Q: The target is a PRD domain-containing protein from Streptobacillus: MENLKMRVDILKQAGVIDENISSNVLKVIDMFKDKYNISLNEENGSMLVTHLTMMLKRMRDGESINPLESEELEELKTFTVYENAKDIYSKIEESINQKIDENEHGFMMTHLVTLLGGN

The starting binder is an antibody Fv: VH: QVQLQQPGAELVKPGASVKLSCKASGYTFTSYALHWVKQRPGHGLEWIGEIAPRYGLINYNEKIQKKATLTADKSSSTAFMQLSSLTSEDSAVYYCARPESPGGMAVWGAGTTVTVSS VL: DILLTQSPAILSVSPGERVSFSCRASQSVSKYLHWYQQRTNGSPRLLIKYASKLESGIPSRFSGSGSGTDFTLSINSVESEDIANYYCQQNSGGTLTFGSGTKLEIK

Backbone model:
């Protein structure tokens, strides 16, 4: 957890992200521990935290991406933890006080299912 | 047309391992999770776990002792379950099954009967 | 973990009678409850998905109802081919659980 928070701080100090993005990513990291008892670390959380950080930067800058192809998400929708990932997705939006862009939905859901699967 | 093909039977000795196969046909293997279900004689159905072949994600039933290791080979559209350290309590029929989105498990293999015998 | 309690363990009815199978969840599973038929020496067969939606190819004499914690599978006119075990299954809450089953016998 501390190493991921330090990585976020390094990105802020380097000017890649601003204070608002940094603060929101840290809120999400804390939310995982506080609400789900999931301590994010370099092994389980670096890809999720990196994606979240870059997603928030894209949303701040008004940048849009092509959404994940629907066939790639269909497999995950049949996976048992998908409903849990949907709940966490909503809690992320609450933590950052912001809706995630629709084009980001599939990529964020993939990272969340990946985090919850593989136990 | 959608089918999950499983071998009919496996006879194994206590303490050994066995690798069960489930070959998918008639659909895109990487578009669905695949589940494994155990049924001992005189018992109901017990969920073992699931695999998502495209992403390589695996989720096991944490409420039972881990005996299974799930894998998949995308090039052959085949899922595998290896059962280790076998005992008589592992004698059962083992099914693979495919859920549909959004639904229950619409497609089932015929099952492999594993008999653990000294 | 969500426990599914099926009752009774055995139903014995005459051909043509209406029969109902009960499944009760230990906590709400919303509509994420499915019903299966398993004949002797056969694989499970999906009958009802999402509590009430009839699976394609299943005879219309089968129906499902309920939401939350109390669910019912019904056969409005039992036929001899319906001799089987019937299982409910939920996929709410991150794991997959089956009920203990109800055996249908024909007198």
């Amino acid at each position: 957890m501390e190493n991921l928070k330090m990585r976020v701080d390094i990105l802020k100090q380097a000017g890649v992200i601003d204070e608002n993005i940094s603060s929101n990513v840290l809120k999400v990291i804390d939310m995982f521990k506080d609400k789900y008892n999931i301590s994010l670390n370099e092994e389980n959380g670096s890809m999720l935290v990196t994606h979240l950080t870059m997603m928030l930067k894209r949303m701040r800058d008004g940048e849009s991406i092509n959404p994940l192809e629907s066939e790639e998400l269909e497999e995950l929708k049949t996976f048992t933890v998908y409903e849990n990932a949907k709940d966490i997705y909503s809690k992320i939006e609450e933590s950052i006080n912001q809706k995630i862009d629709e084009n980001e939905h599939g990529f964020m859901m993939t990272h969340l299912v990946t985090l919850l699967g593989g136990n | 047309q959608v089918q999950l093909q499983q071998p009919g039977a496996e006879l194994v000795k206590p303490g050994a391992s066995v690798k069960l196969s489930c070959k998918a046909s008639g659909y895109t293997f990487t578009s669905y999770a695949l589940h494994w279900v155990k049924q001992r004689p005189g018992h109901g159905l017990e969920w073992i776990g699931e695999i998502a072949p495209r992403y390589g994600l695996i989720n096991y039933n944490e409420k039972i002792q881990k005996k299974a290791t799930l894998t998949a080979d995308k090039s052959s559209s085949t899922a595998f379950m290896q059962l280790s350290s076998l005992t008589s309590e592992d004698s059962a029929v083992y099914y693979c099954a495919r859920p549909e989105s959004p639904g229950g498990m619409a497609v089932w293999g015929a099952g492999t009967t594993v008999t653990v015998s000294s | 973990d969500i426990l599914l309690t099926q009752s009774p363990a055995i139903l014995s009815v005459s051909p043509g009678e209406r029969v109902s199978f009960s499944c009760r969840a230990s906590q709400s599973v919303s509509k994420y409850l499915h019903w299966y038929q398993q004949r002797t020496n056969g694989s499970p067969r999906l009958l009802i998905k999402y509590a009430s939606k009839l699976e394609s190819g299943i005879p219309s004499r089968f129906s499902g109802s309920g939401s939350g914690t109390d669910f019912t599978l019904s056969i409005n006119s039992v036929e001899s081919e319906d001799i089987a075990n019937y299982y409910c299954q939920q996929n709410s809450g991150g794991t997959l659980t089956f009920g203990s089953g109800t055996k249908l016998e024909i007198k």

Where do they meet?

A: Mainly along the target's helical Glu72, Glu75, Leu76 and Thr78, the loop residues Phe79 and Thr80, and helical Thr110 and Thr114. CDR-H2 supplies most of the contacts. Heavy and light chain residues carry H: and L:, target residues have no prefix, and numbering is sequential along each chain. Every structure and outcome here is a computed prediction, not a laboratory measurement. Each variant is compared with the parent, the best design so far.

Q: Does H:Ala52Leu + H:Leu57Ile + H:Ile58Thr, all in CDR-H2, make the association less stable?

A: Yes, it is predicted to become less stable. H:Leu52 and H:Ile57 keep their predecessors' partners, and H:Thr58 trades a backbone hydrogen bond to Gly118 for bonds to Asn119. However, nearby H:Tyr55 loses its hydrogen bonds to Glu72 and Glu75 and its contact with Thr110. That may be the cost, though no single mutation can be blamed.

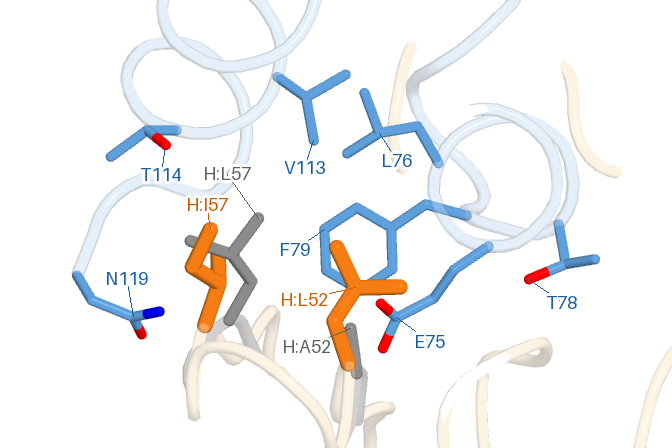
H:Leu57Ile and H:Ala52Leu near target Glu75, Phe79 and Thr114, with old side chains gray, new ones orange and target residues blue. Dashes in these pictures mark polar contacts in a single prediction; the text counts only contacts that most of the models share.

Q: Could H:Ala33Leu in CDR-H1 give a tighter hold?

A: No, the predicted hold is much looser. H:Ala33 lies against Thr78 and Phe79, and its backbone hydrogen-bonds to Thr78. With leucine, no reliable binding arrangement emerges. So close an approach probably leaves little room beyond a methyl group.

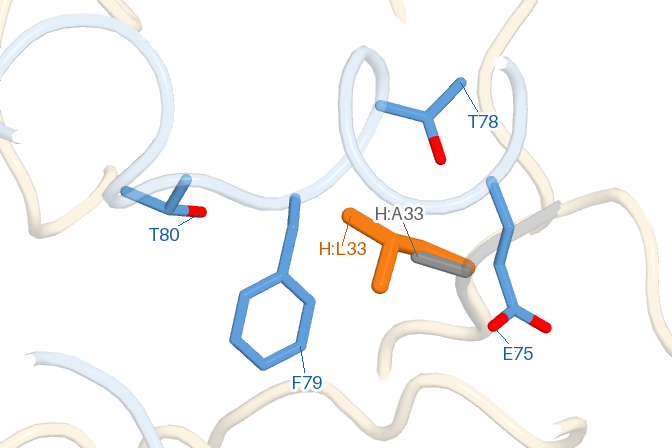
H:Ala33Leu laid onto the parent's pose, beside target Thr78 and Phe79.

Q: Does H:Glu50Tyr in CDR-H2 strengthen binding?

A: No, modelled binding gets far weaker. H:Glu50 touches Phe79 and Thr80 and hydrogen-bonds to Thr80's backbone and side chain. The variant cannot be placed on the target with confidence. A bulky phenol presumably cannot reproduce the carboxylate's bonding geometry.

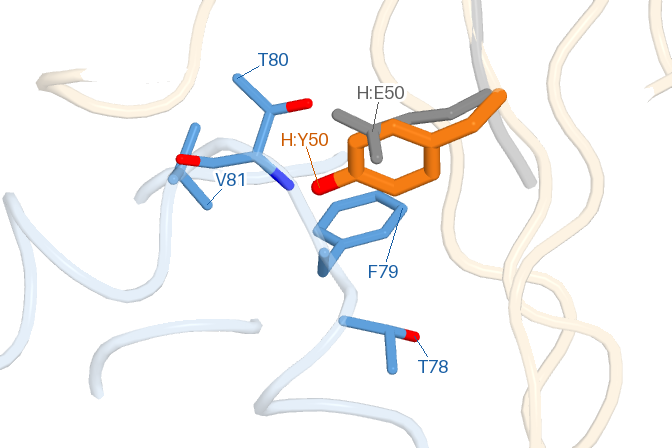
H:Glu50Tyr laid onto the parent's pose, beside target Phe79 and Thr80.

Q: How would H:Ala52Leu + H:Tyr55Arg + H:Leu57Ile change the interaction?

A: It is predicted to strengthen it, and this variant becomes the parent. H:Arg55 replaces tyrosine's hydrogen bonds with a salt bridge to Glu72 and still reaches Thr110. H:Arg54 gains a salt bridge to Glu75. H:Leu52 adds Leu76 to its Glu75 and Phe79 contacts, while H:Ile57 stays on Phe79 and shifts from Thr114 to Val113. The H:Ser31 bond to Glu75 and the H:Pro99 contact with Thr78 disappear. Positive charge plausibly suits this acidic helix, but the gain belongs to the combination.

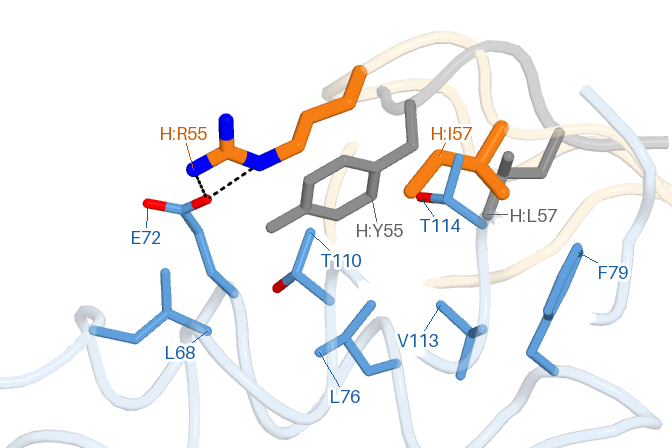
H:Tyr55Arg and H:Leu57Ile near target Glu72, Phe79, Thr110 and Val113.

Q: Is H:Thr28Ala + H:Tyr32Phe + L:Gly93Thr likely to make the binder stickier?

A: No, it is expected to be far less sticky. In CDR-H1, position 28 has no lasting target contact either way, and either ring at 32 only grazes Glu75 and Thr78. In CDR-L3, L:Thr93 brushes Thr80 as well as Asn84. L:Leu96 gains contact with Thr80, but H:Arg55 loses its Glu72 salt bridge and its Thr110 contact. The harm may be indirect, and its source is unclear.

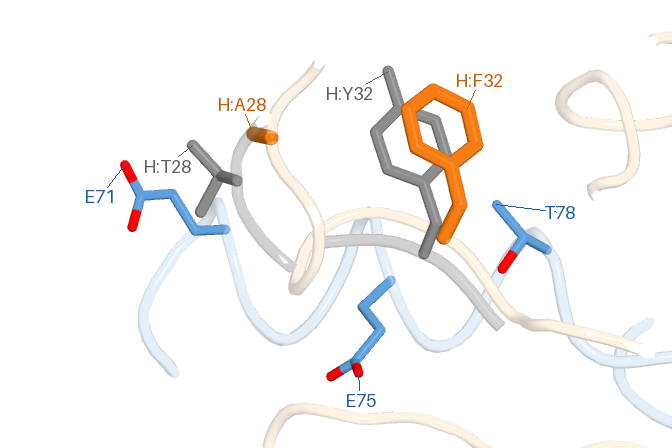
H:Tyr32Phe and H:Thr28Ala with target Glu71, Glu75 and Thr78.

Q: Does H:Gly104Val in CDR-H3 destabilize the complex?

A: No, the predicted association becomes more stable, and the mutation is kept. Neither residue steadily touches the target, yet H:Pro102 now rests against Thr78 and L:Leu96 against Thr80. Valine restricts the backbone more than glycine, so it may hold the loop in a useful shape.

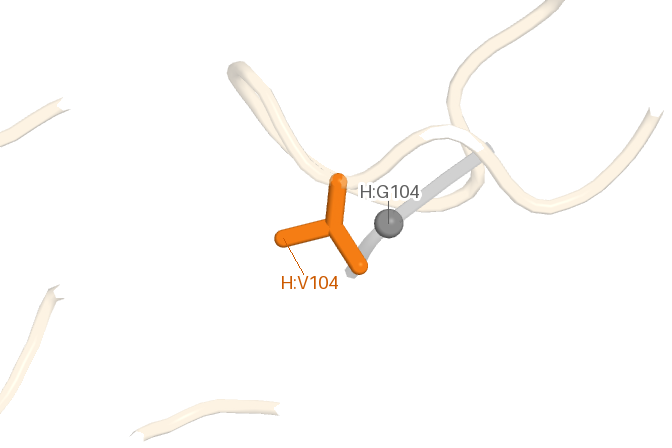
H:Gly104Val, with no target residue close enough to draw.

Q: Could H:Arg55Phe tighten the hold?

A: No, the computed hold is much looser. Phenylalanine lies against Leu68, Glu72, Leu76 and Thr110, but the salt bridge to Glu72 is gone, as is the one between H:Arg54 and Glu75. Broader nonpolar contact apparently cannot replace charge pairing here.

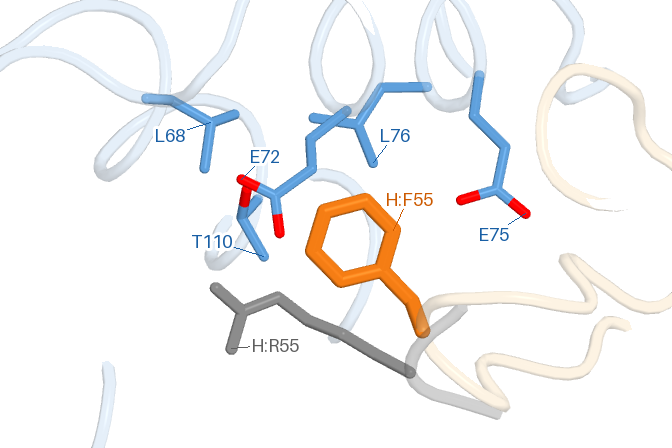
H:Arg55Phe among target Leu68, Glu72, Leu76 and Thr110.

Q: Does L:Lys31Asn in CDR-L1 strengthen binding?

A: No, predicted binding stays roughly where it was, so the parent stands. Neither side chain engages the target consistently, which probably explains why losing this charge matters little.

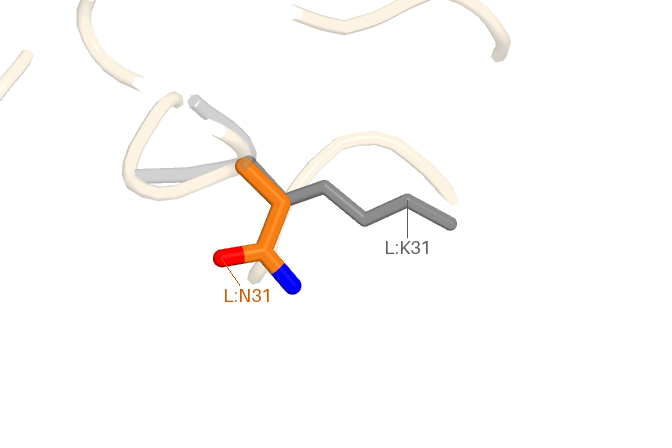
L:Lys31Asn, with no target residue within drawing range.

Q: How would H:Ile58Thr alone change the interaction?

A: It is predicted to strengthen it, giving a new parent. Isoleucine only skims Phe79, Gly117 and Gly118, whereas threonine hydrogen-bonds to Asn119 through both backbone and side chain. A small hydroxyl-bearing residue seems to suit this polar chain end. The mutation also appeared in the first variant, so a losing combination can contain a useful change.

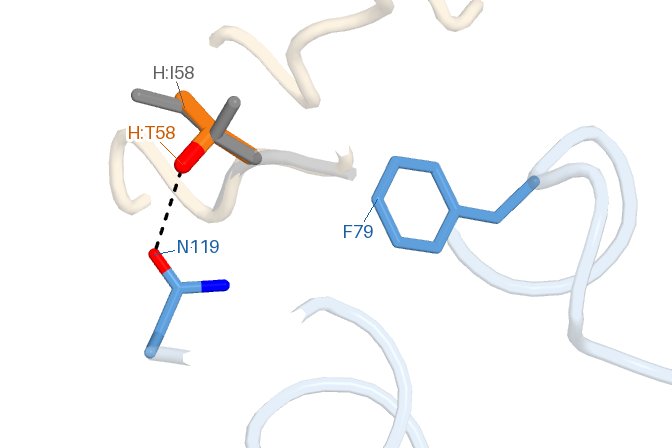
H:Ile58Thr with target Phe79 and Asn119.

Q: Is L:Gly93Asp likely to make the binder stickier?

A: No, predicted stickiness is about unchanged, and the parent stays. Glycine's faint contacts with Thr80 and Asn84 vanish, and aspartate finds no steady partner. H:Tyr32 settles against Thr78 and H:Ala33 against Phe79, without evident benefit.

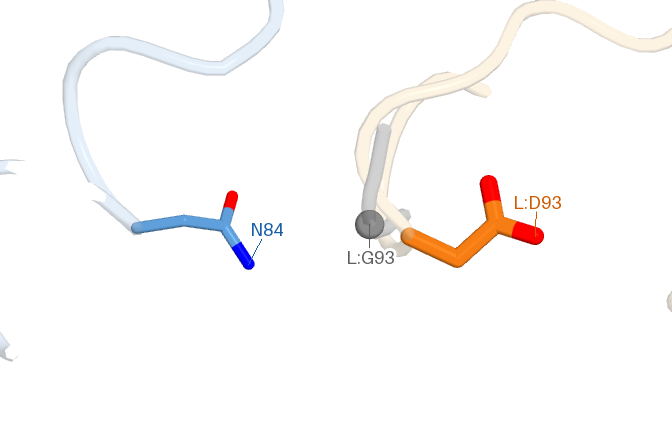
L:Gly93Asp near target Asn84.

Q: Does H:Arg54His in CDR-H2 make the association less stable?

A: Yes, far less stable in the prediction. Arginine lies along Glu71, Glu72 and Glu75 and forms a salt bridge with Glu75. Histidine keeps the backbone bond to Glu75 and hydrogen-bonds to Glu72, but loses the salt bridge, while H:Arg55 leaves Thr110. New contacts from H:Thr30, H:Tyr32 and H:Ala33 do not compensate. Shorter and mostly neutral, histidine probably complements this glutamate cluster poorly.

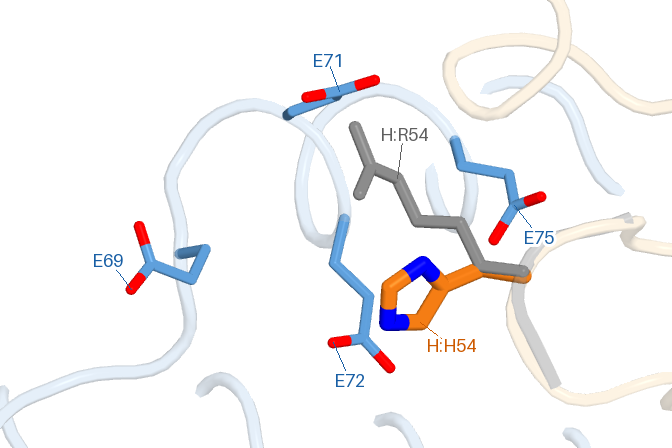
H:Arg54His with target Glu71, Glu72 and Glu75.

Q: Could L:Glu55Gln in CDR-L2 give a tighter hold?

A: No, the modelled hold stays similar, and the mutation is not kept. The position has no persistent target contact before or after, so its charge seems to matter little.

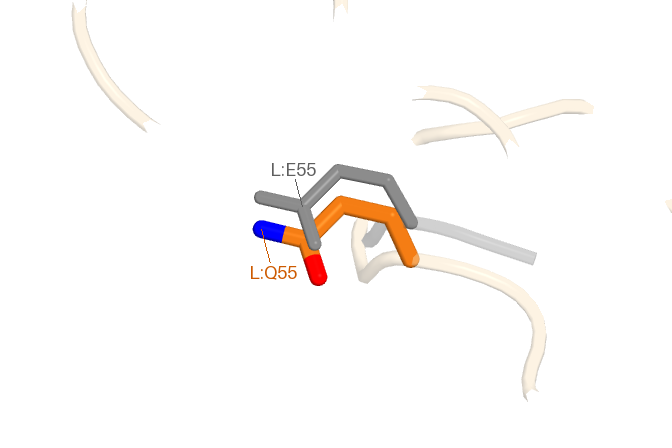
L:Glu55Gln, with no target residue near enough to show.

Q: Does H:Ser31Gly in CDR-H1 strengthen binding?

A: No, binding is expected to stay about level, leaving the parent in place. Both residues only brush Glu74, Glu75 and Thr78, though H:Ala33 gains contact with Phe79. The serine side chain appears dispensable.

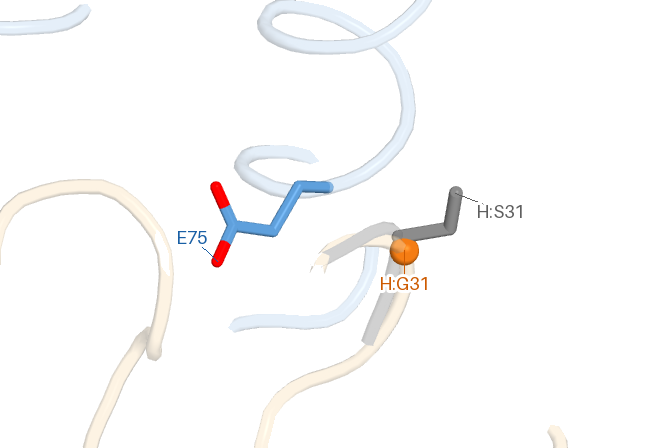
H:Ser31Gly beside target Glu75.

Q: How would H:Pro53Arg in CDR-H2 change the interaction?

A: It is predicted to weaken it greatly. Proline hardly touches Glu75, while arginine makes a backbone hydrogen bond to it but no salt bridge. H:Ala33 and H:Arg55 also gain contact with Phe79 and Glu72, respectively. The contacts do not explain the loss; perhaps proline's rigidity maintains the loop's shape.

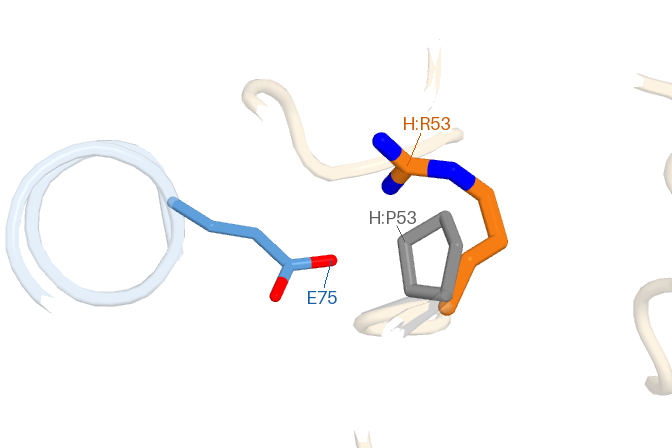
H:Pro53Arg beside target Glu75.

Q: Is H:Tyr32Phe + H:Ile57Val + H:Asn59Thr likely to make the binder stickier?

A: No, the prediction is far less sticky, with no dependable placement on the target. In the parent, H:Tyr32 grazes Glu75 and Thr78, H:Ile57 contacts Phe79 and Val113, and H:Asn59 contacts Phe79 and Gly117. Reshaping the side chains around Phe79 may spoil the fit. H:Tyr32Phe also featured in another much weaker variant, but is never tested alone.

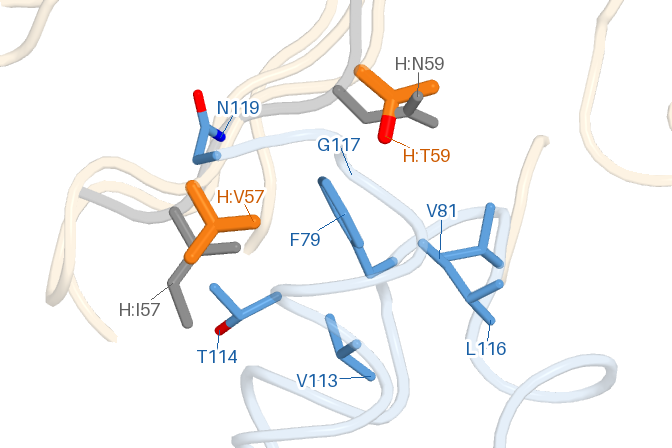
H:Ile57Val and H:Asn59Thr near target Phe79, Val113 and Gly117.

Q: Which design is best overall?

A: The one carrying H:Ala52Leu + H:Tyr55Arg + H:Leu57Ile + H:Ile58Thr + H:Gly104Val. It is predicted to bind far better than the start, with a confidently modelled interface.

Its sequence is: VH: QVQLQQPGAELVKPGASVKLSCKASGYTFTSYALHWVKQRPGHGLEWIGEILPRRGITNYNEKIQKKATLTADKSSSTAFMQLSSLTSEDSAVYYCARPESPGVMAVWGAGTTVTVSS VL: DILLTQSPAILSVSPGERVSFSCRASQSVSKYLHWYQQRTNGSPRLLIKYASKLESGIPSRFSGSGSGTDFTLSINSVESEDIANYYCQQNSGGTLTFGSGTKLEIK

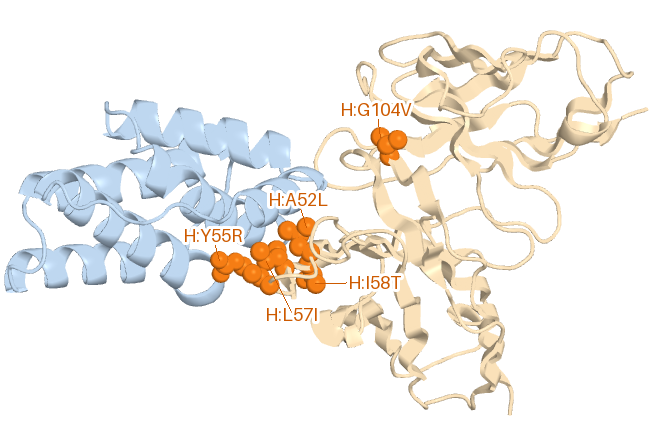
The final complex, with the target pale blue, the binder pale orange and side chains that differ from the start as orange spheres.

Q: What does this target want from a binder?

A: The predictions favor long, positive side chains facing the acidic helix: H:Arg54 for Glu75 and H:Arg55 for Glu72. Around Phe79, they favor aliphatic H:Leu52 and H:Ile57, which also reach Leu76 and Val113, with H:Asn59 alongside. Thr78 suits a small residue such as H:Ala33, Thr80 the carboxylate of H:Glu50, and Asn119 the hydroxyl of H:Thr58. Behind the interface, H:Val104 appears to help H:Pro102 and L:Leu96 reach Thr78 and Thr80.

They disfavor extra bulk at H:33, tyrosine at H:50, trading either arginine for a neutral ring, and arginine in place of H:Pro53, so positive charge seems to help only where it is well placed. The single mutations at H:31, L:31, L:55 and L:93 make little predicted difference.